Designing a nanobody against a Paraburkholderia UbiC transcription regulator-associated domain

A phenylalanine in one of the target's loops is the landmark of this site, with residues from all three CDRs of the starting nanobody gathered around it. The target is a UbiC transcription regulator-associated domain-containing protein from Paraburkholderia, and the binder is a 112-residue VHH. All structures and binding outcomes here are computed predictions, not measurements.

Target sequence: MLCVRKTIWMDDAPIMHDTTYLSPDIGNEVVDEFGERFVVDALVRHSIHVTKTHLVIDAAPASAEVEEIFGIPNGYPMLRRLYRMVTSDPGITVYGVLQAPFDRLACTVDFP

Starting nanobody: EVQLVESGGGLVQAGGSLRLSCVASGITFIMPAMAWYRQPPGNERDWVATIFFDKLKYADSVKGRFTVSRDNAKNTLYLQMNSLEPEDTATYYCWDDLLLIWGQGTLVTVSS

Backbone model:
């Protein structure tokens, strides 16, 4: 598995940490495109179609690595978005974990 | 149901303008991590523009002509398209990189 890690900053403060795991068959030129672009952009440019996405939004205590990145206390509450993308190429799967301190990211839900 | 719905496409003469909308419903995140893509007839989907928190980026082919904006109160992403050219003819899709979903697309046809 190839692993890409990004810390996302706004106004000189870290707001999110994104970890993406990729099947090795995806190729180096696709991995090299993960700089400032979305993972989906790399998939689209290489004609790799996402056929199914599984997404979980949950909460968990911060790990030591995440605590250091964000400068937060031990076990600080994190909002997480976990995902798995199944693609048109059976050798290619993408997993990801996005984490943010609970007070820096939120979801909204609108009802009729 | 979590969905993105694009609208505002249509037929326009070269040199004209259109504004596309992408309305998010159901669960959404409060911080924008969204993009516009387009698929010309018989071709692959291409990246157009991204809004990623406080950062905006544009494909070279649309810089100075297209503007991305978002109305947070309405959960709506906009693409203002000016000085349209026949090569801008495509189905335009919005993408939400936190929810990992596509919209259904809206067709833009630019006649010479």
């Amino acid at each position: 598995m190839l692993c890409v890690r990004k810390t996302i900053w706004m106004d000189d403060a870290p707001i999110m940490h994104d970890t993406t795991y990729l099947s090795p068959d995806i190729g180096n030129e696709v991995v090299d495109e993960f700089g400032e672009r979305f993972v989906v952009d790399a998939l689209v440019r290489h004609s790799i179609h996402v056929t199914k996405t599984h997404l979980v939004i949950d909460a968990a205590p911060a790990s030591a690595e995440v605590e250091e990145i964000f400068g937060i206390p031990n076990g600080y509450p994190m909002l997480r978005r976990l995902y798995r993308m199944v693609t048109s190429d059976p050798g290619i799967t993408v997993y990801g974990v996005l984490q943010a301190p609970f007070d820096r990211l939120a979801c909204t839900v609108d009802f009729p | 149901e979590v969905q993105l719905v694009e609208s505002g496409g249509g037929l326009v003469q070269a040199g004209g303008s259109l504004r596309l909308s992408c309305v998010a419903s159901g669960i959404t995140f409060i911080m924008p991590a969204m993009a516009w893509y387009r698929q010309p007839p018989g071709n692959e989907r291409d990246w157009v523009a991204t809004i990623f928190f406080d950062k905006l980026k544009y494909a070279d082919s649309v810089k100075g002509r297209f503007t991305v904006s978002r109305d947070n109160a309405k959960n709506t992403l906009y693409l203002q398209m000016n000085s349209l050219e026949p090569e801008d003819t495509a189905t335009y899709y919005c993408w939400d990189d936190l929810l990992l979903i596509w919209g259904q697309g809206t067709l833009v046809t630019v006649s010479s």

Numbering runs sequentially along each chain, with no antibody scheme, which makes that phenylalanine target F38. CDR1 pairs with the target backbone along A106 to D110, CDR2 lies near target I8 and M10, and CDR3 reaches target R81. Each variant is built on the baseline, the best design so far, and its replacements carry forward only if it is predicted to do better.

The first variant is G26->A + F29->T. Binder G26 makes a backbone hydrogen bond with target D110, and F29 rests against target I57, L105 and C107. Of the two designs, the baseline is the better predicted binder. Both new residues only graze the target, and binder I30 loses its backbone bond to target A106. The CDR1 pairing seems disturbed, though either replacement could be responsible.

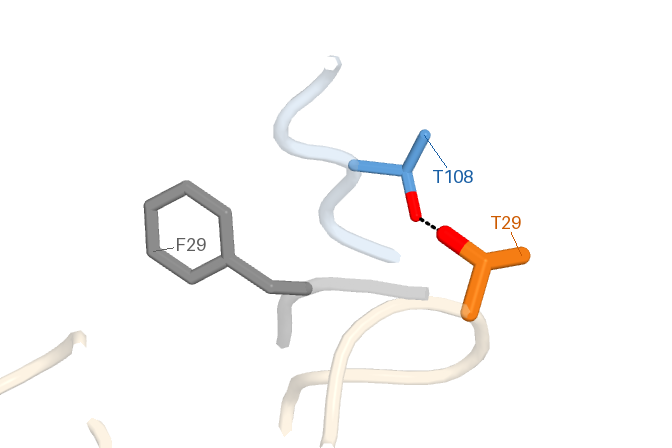
F29->T near target T108, with the old binder laid onto the new pose, the old side chain gray, the new one orange and target residues blue. The close-ups each come from a single predicted structure, whose polar contacts are dashed; the text counts only contacts that most of the models share.

I30->L changes a binder residue that contacts target A106 and bonds to its backbone. The modelled interface is plausibly as stable as before, so I30 stays. Leucine keeps both interactions and reaches target T108, while binder F53 loses touch with target I8. Either side chain apparently supports the backbone pairing.

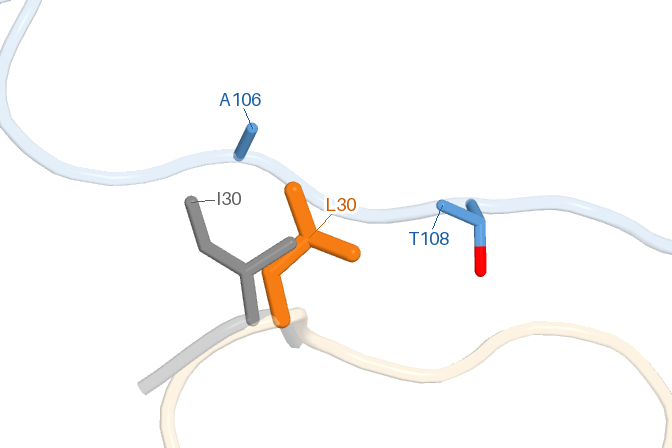
I30->L with target A106 and T108.

F52->N replaces a CDR2 ring lying against target I8 and F38. The binder is predicted to hold the target more firmly, and this becomes the baseline. N52 still touches target F38, and binder T50 and D54 gain hydrogen bonds to the backbone of target E36 and D11, respectively, although binder N75 loses its bond to target D110. A smaller, polar residue probably lets CDR2 settle where its neighbours can bond.

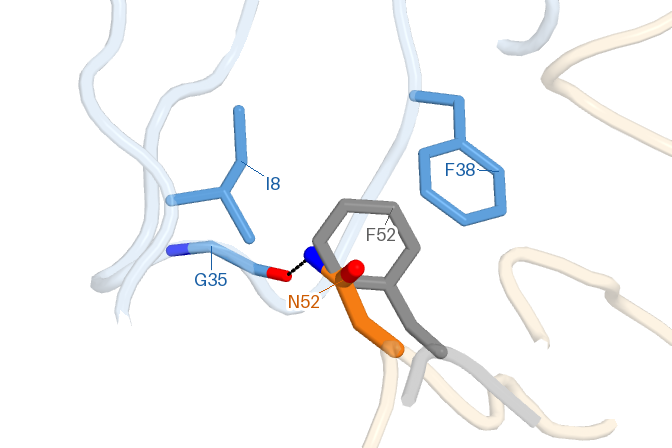
F52->N with target I8, G35 and F38.

In CDR3, W95->Y swaps an aromatic residue that covers target F38 and V40. With tyrosine present, the binder's hold is expected to loosen. Y95 touches the same residues, but binder Y37 and E44 lose their hydrogen bonds to target D41 and S47. The larger indole may help seat the neighbouring framework.

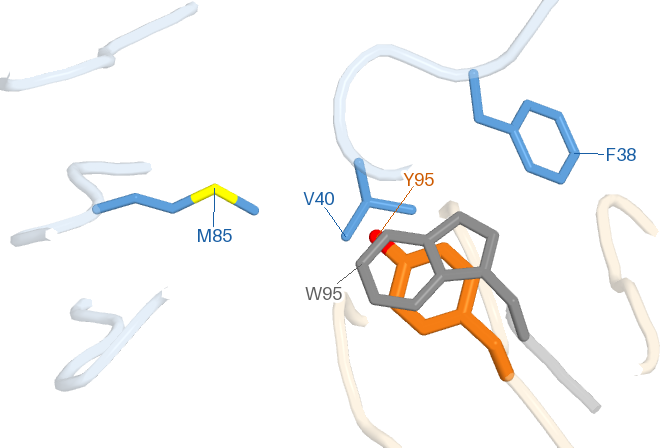
W95->Y with target F38, V40 and M85.

F29->H + D54->L alters the ring against target I57, L105 and C107, plus an aspartate that touches target M10 and bonds to the backbone of target D11. The prediction favors the baseline over this variant. H29 only brushes target A106, and binder I30 loses its backbone bond there. L54 retains the M10 contact but gives up the hydrogen bond. Lost nonpolar contact and lost bonding could both contribute.

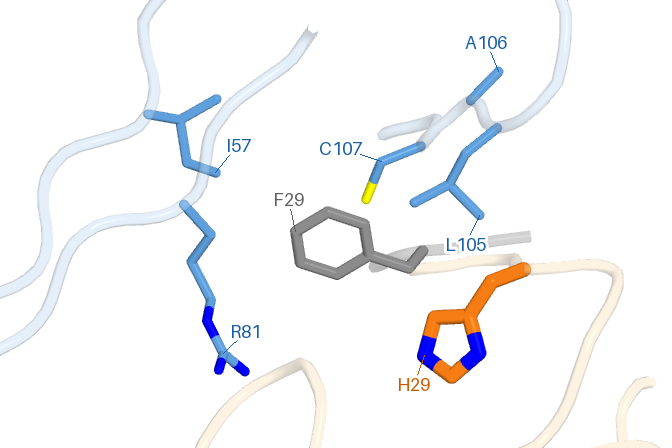
F29->H with target I57, R81, L105, A106 and C107.

F29->L + F53->L replaces that same CDR1 ring and another that spans target I8, M10, I15 and M16. The computed interface is about as stable as before, and the baseline stands. L53 keeps those partners, while L29 keeps only target C107. Neither position appears to need an aromatic ring as such.

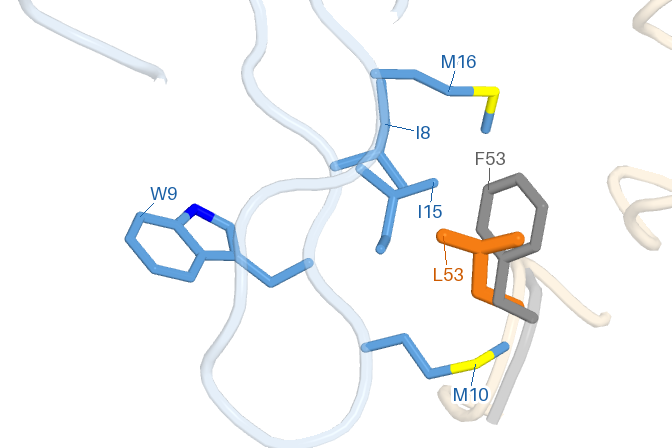
F53->L with target I8, W9, M10, I15 and M16.

Next is T28->L + D97->I. Binder T28 bonds to target T108 through both backbone and side chain. Binder D97 touches target F38, sits near the like charge of target D18, and bonds through its backbone to target R81. The binder is predicted to hold the target far less firmly. No reliable bound arrangement emerges, so contacts cannot explain the drop. One guess is that isoleucine distorts CDR3 in a partly polar spot.

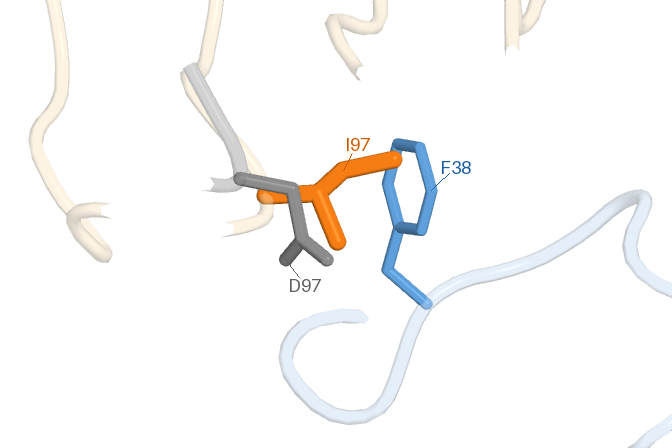
D97->I near target F38, with the variant laid onto the earlier design's pose.

T28->Y + F29->M changes the threonine bonded to target T108 and the ring against target I57, L105 and C107. Given this pair, the predicted hold loosens. Yet M29 keeps those partners, and Y28 keeps the backbone bond while adding a hydrogen bond to target D110. Elsewhere, binder I30 and L100 lose packing against target A106 and R81, respectively. Bulk at position 28 may shift the fit, but the contacts give no clear answer.

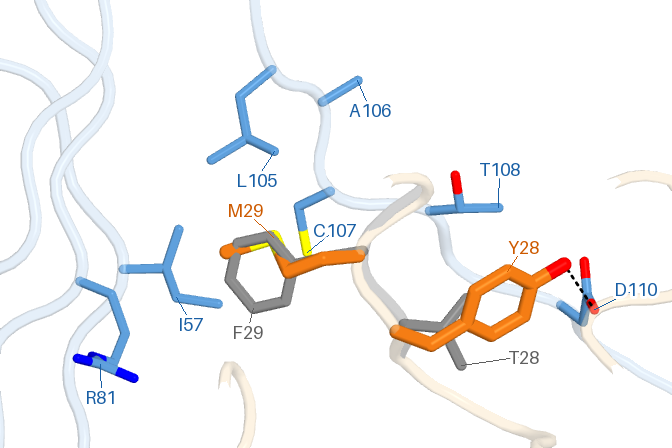
T28->Y + F29->M with target I57, R81, L105, A106, C107, T108 and D110.

T50->P replaces a CDR2 threonine that touches target E36 and F38 and bonds to the E36 backbone. Between baseline and variant, the better computed binder is the baseline. Proline makes no lasting contact, and binder N52 and K57 slip off target F38 and E36. It cannot donate a hydrogen bond and it restricts the backbone, both likely drawbacks here.

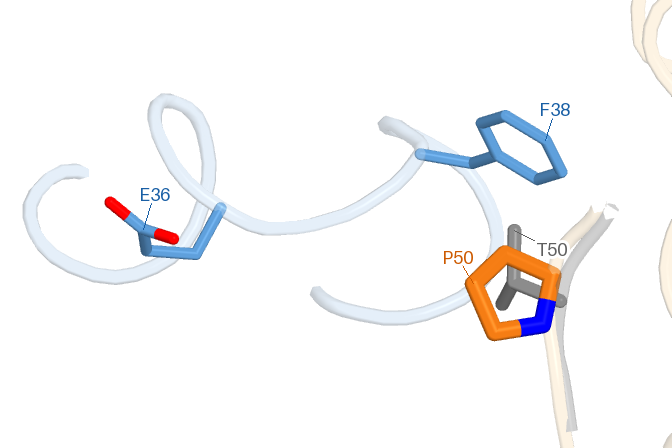
T50->P with target E36 and F38.

D97->E + L100->Y enlarges the aspartate beside target F38 and R81 and a leucine nestled among target T53, R81, Y83 and M85. The interface is predicted to be much less stable. The variant cannot be placed on the target with confidence, leaving no contacts to interpret. Crowding around CDR3 is plausible, from either replacement or both.

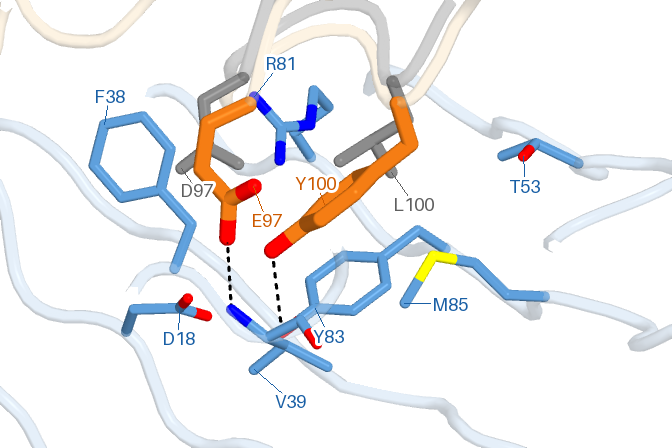
D97->E + L100->Y with target D18, F38, V39, T53, R81, Y83 and M85.

T28->V removes the hydroxyl that bonds to target T108 while keeping the side chain's shape. The modelled binder holds the target about as firmly, and T28 stays. Valine preserves the backbone pairing with T108, which suggests the hydroxyl is dispensable.

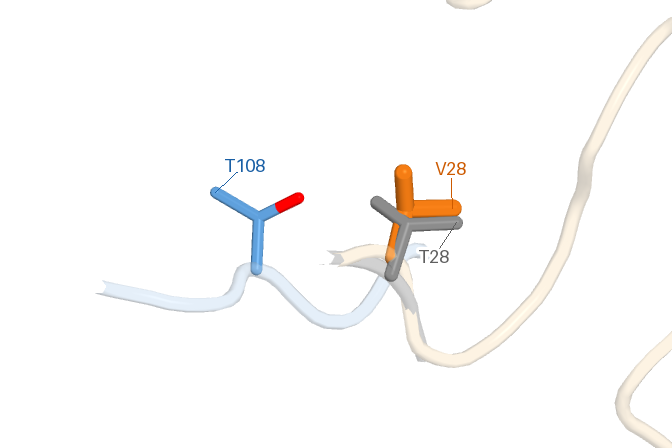
T28->V with target T108.

In N52->F + L98->T, the outgoing asparagine touches target F38, while the leucine touches target M16 and bonds through its backbone to target R81. With both replacements in place, the hold is expected to slacken. F52 leans on target I8 and M16, and T98 keeps only the backbone bond. Binder T50 and D54 lose the hydrogen bonds that arrived with N52. That supports the earlier reading of position 52, although T98 may share the blame.

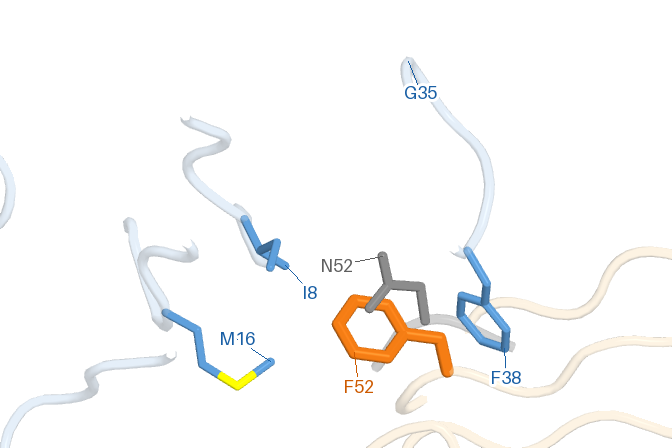
N52->F with target I8, M16, G35 and F38.

D97->N neutralizes the binder residue that contacts target F38 and R81 close to target D18. Neither design is clearly the better predicted binder, so D97 stays. Asparagine keeps the F38 contact and the backbone bond to R81. Size and shape seem to matter more here than charge.

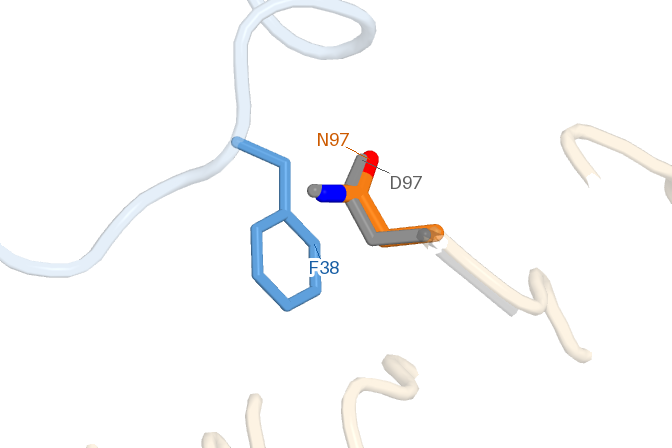
D97->N with target F38.

I27->H + K57->N changes an isoleucine against target C107 and V109 and a lysine against target E36. The modelled interface is plausibly more stable, and both replacements enter the baseline. H27 touches only V109, and N57 still touches E36. With no new contact, the gain is unexplained, and neither replacement can be credited alone.

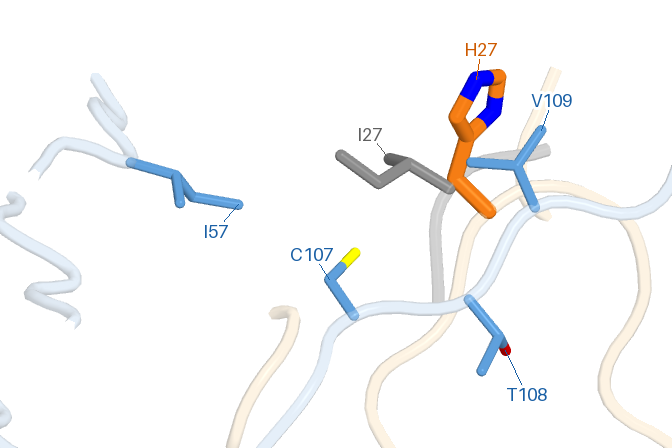
I27->H with target I57, C107, T108 and V109.

H27->Q + M34->W replaces the histidine on target V109 and a methionine that just skims target F38. The binder is computed to grip the target far less firmly. There is no trustworthy complex to inspect. Position 34 usually points into a nanobody's core, so tryptophan might disrupt the support for CDR1, but this pair does not isolate that effect.

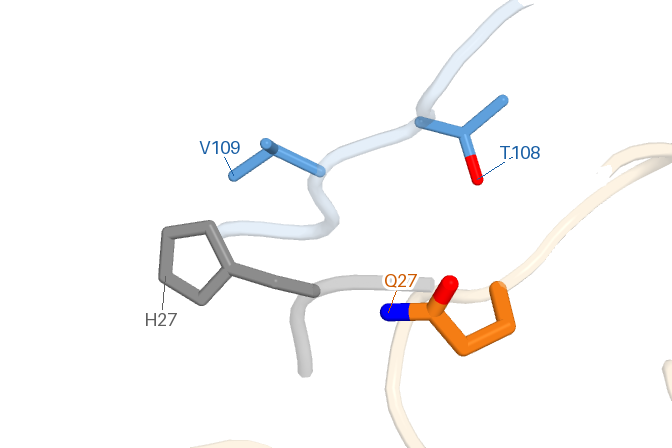
H27->Q near target T108 and V109, with the variant laid onto the earlier design's pose.

F53->G removes the side chain spanning target I8, M10, I15 and M16. With glycine there, the hold is predicted to tighten, giving a new baseline. G53 itself makes little contact, but binder D54 gains a backbone-to-backbone bond with target W9. Binder P32 also reaches target M16, and binder L98 meets the target's own L98. Losing the ring probably lets the loop approach closely enough to pair with the target strand.

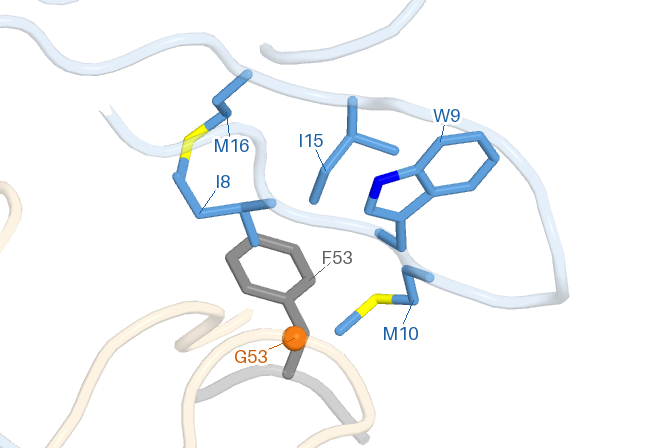
F53->G with target I8, W9, M10, I15 and M16.

H27->I + A33->G changes a histidine that by now only grazes target T108 and D110, and an alanine against target F38. Of the two designs, the variant is the better predicted binder, and both replacements are kept. I27 rests on target V109, while G33 has little contact with F38. Binder T28 regains its side-chain bond to target T108, and binder I30 bonds to the backbone of target A106 and touches target L105. CDR1 appears better seated, though the replacements' shares cannot be separated.

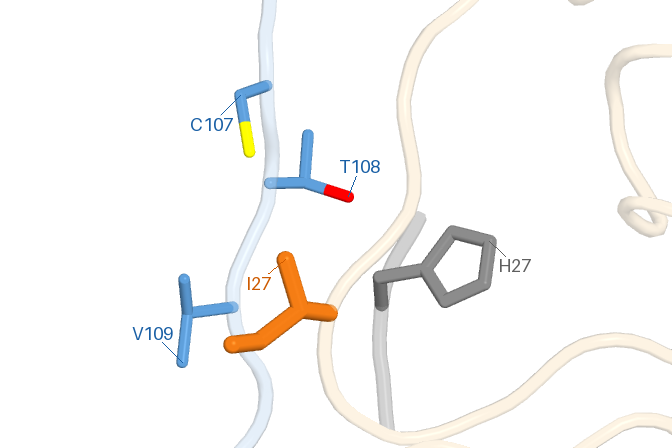
H27->I near target C107, T108 and V109, with the old binder laid onto the new pose.

That variant is the best design overall, predicted to bind far better than the start and with a confidently modelled interface. It carries A33->G + F52->N + F53->G + K57->N, with position 27 back at isoleucine.

Final nanobody: EVQLVESGGGLVQAGGSLRLSCVASGITFIMPGMAWYRQPPGNERDWVATINGDKLNYADSVKGRFTVSRDNAKNTLYLQMNSLEPEDTATYYCWDDLLLIWGQGTLVTVSS

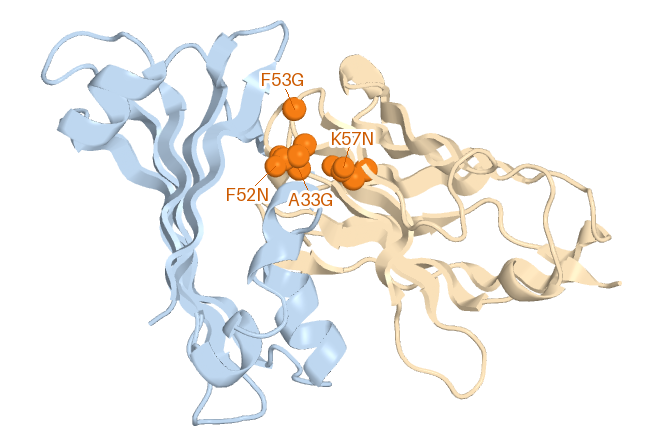
The whole final complex, with the target pale blue, the binder pale orange and side chains that differ from the start as orange spheres.

For this target, the predictions favor a binder that brings its backbone up to the target's strands. In CDR1, binder positions 26, 28 and 30 pair with target D110, T108 and A106. Compact threonine or valine suits 28, isoleucine or leucine suits 30, and phenylalanine suits 29, with leucine apparently tolerated. In CDR2, smaller residues are favored at 52 and 53, where asparagine and glycine seem to let T50 and D54 bond to the target backbone. Around target F38 and R81, the favored CDR3 keeps tryptophan at 95, aspartate or asparagine at 97, and leucines at 98 and 100, while framework Y37, R45 and W102 cover target V44.

The predictions argue against proline at binder position 50, phenylalanine at 52 and tyrosine at 95. Less certainly, because these came only in pairs, they also discourage bulky residues at 28, polar ones at 29, and larger side chains at 34, 97 or 100.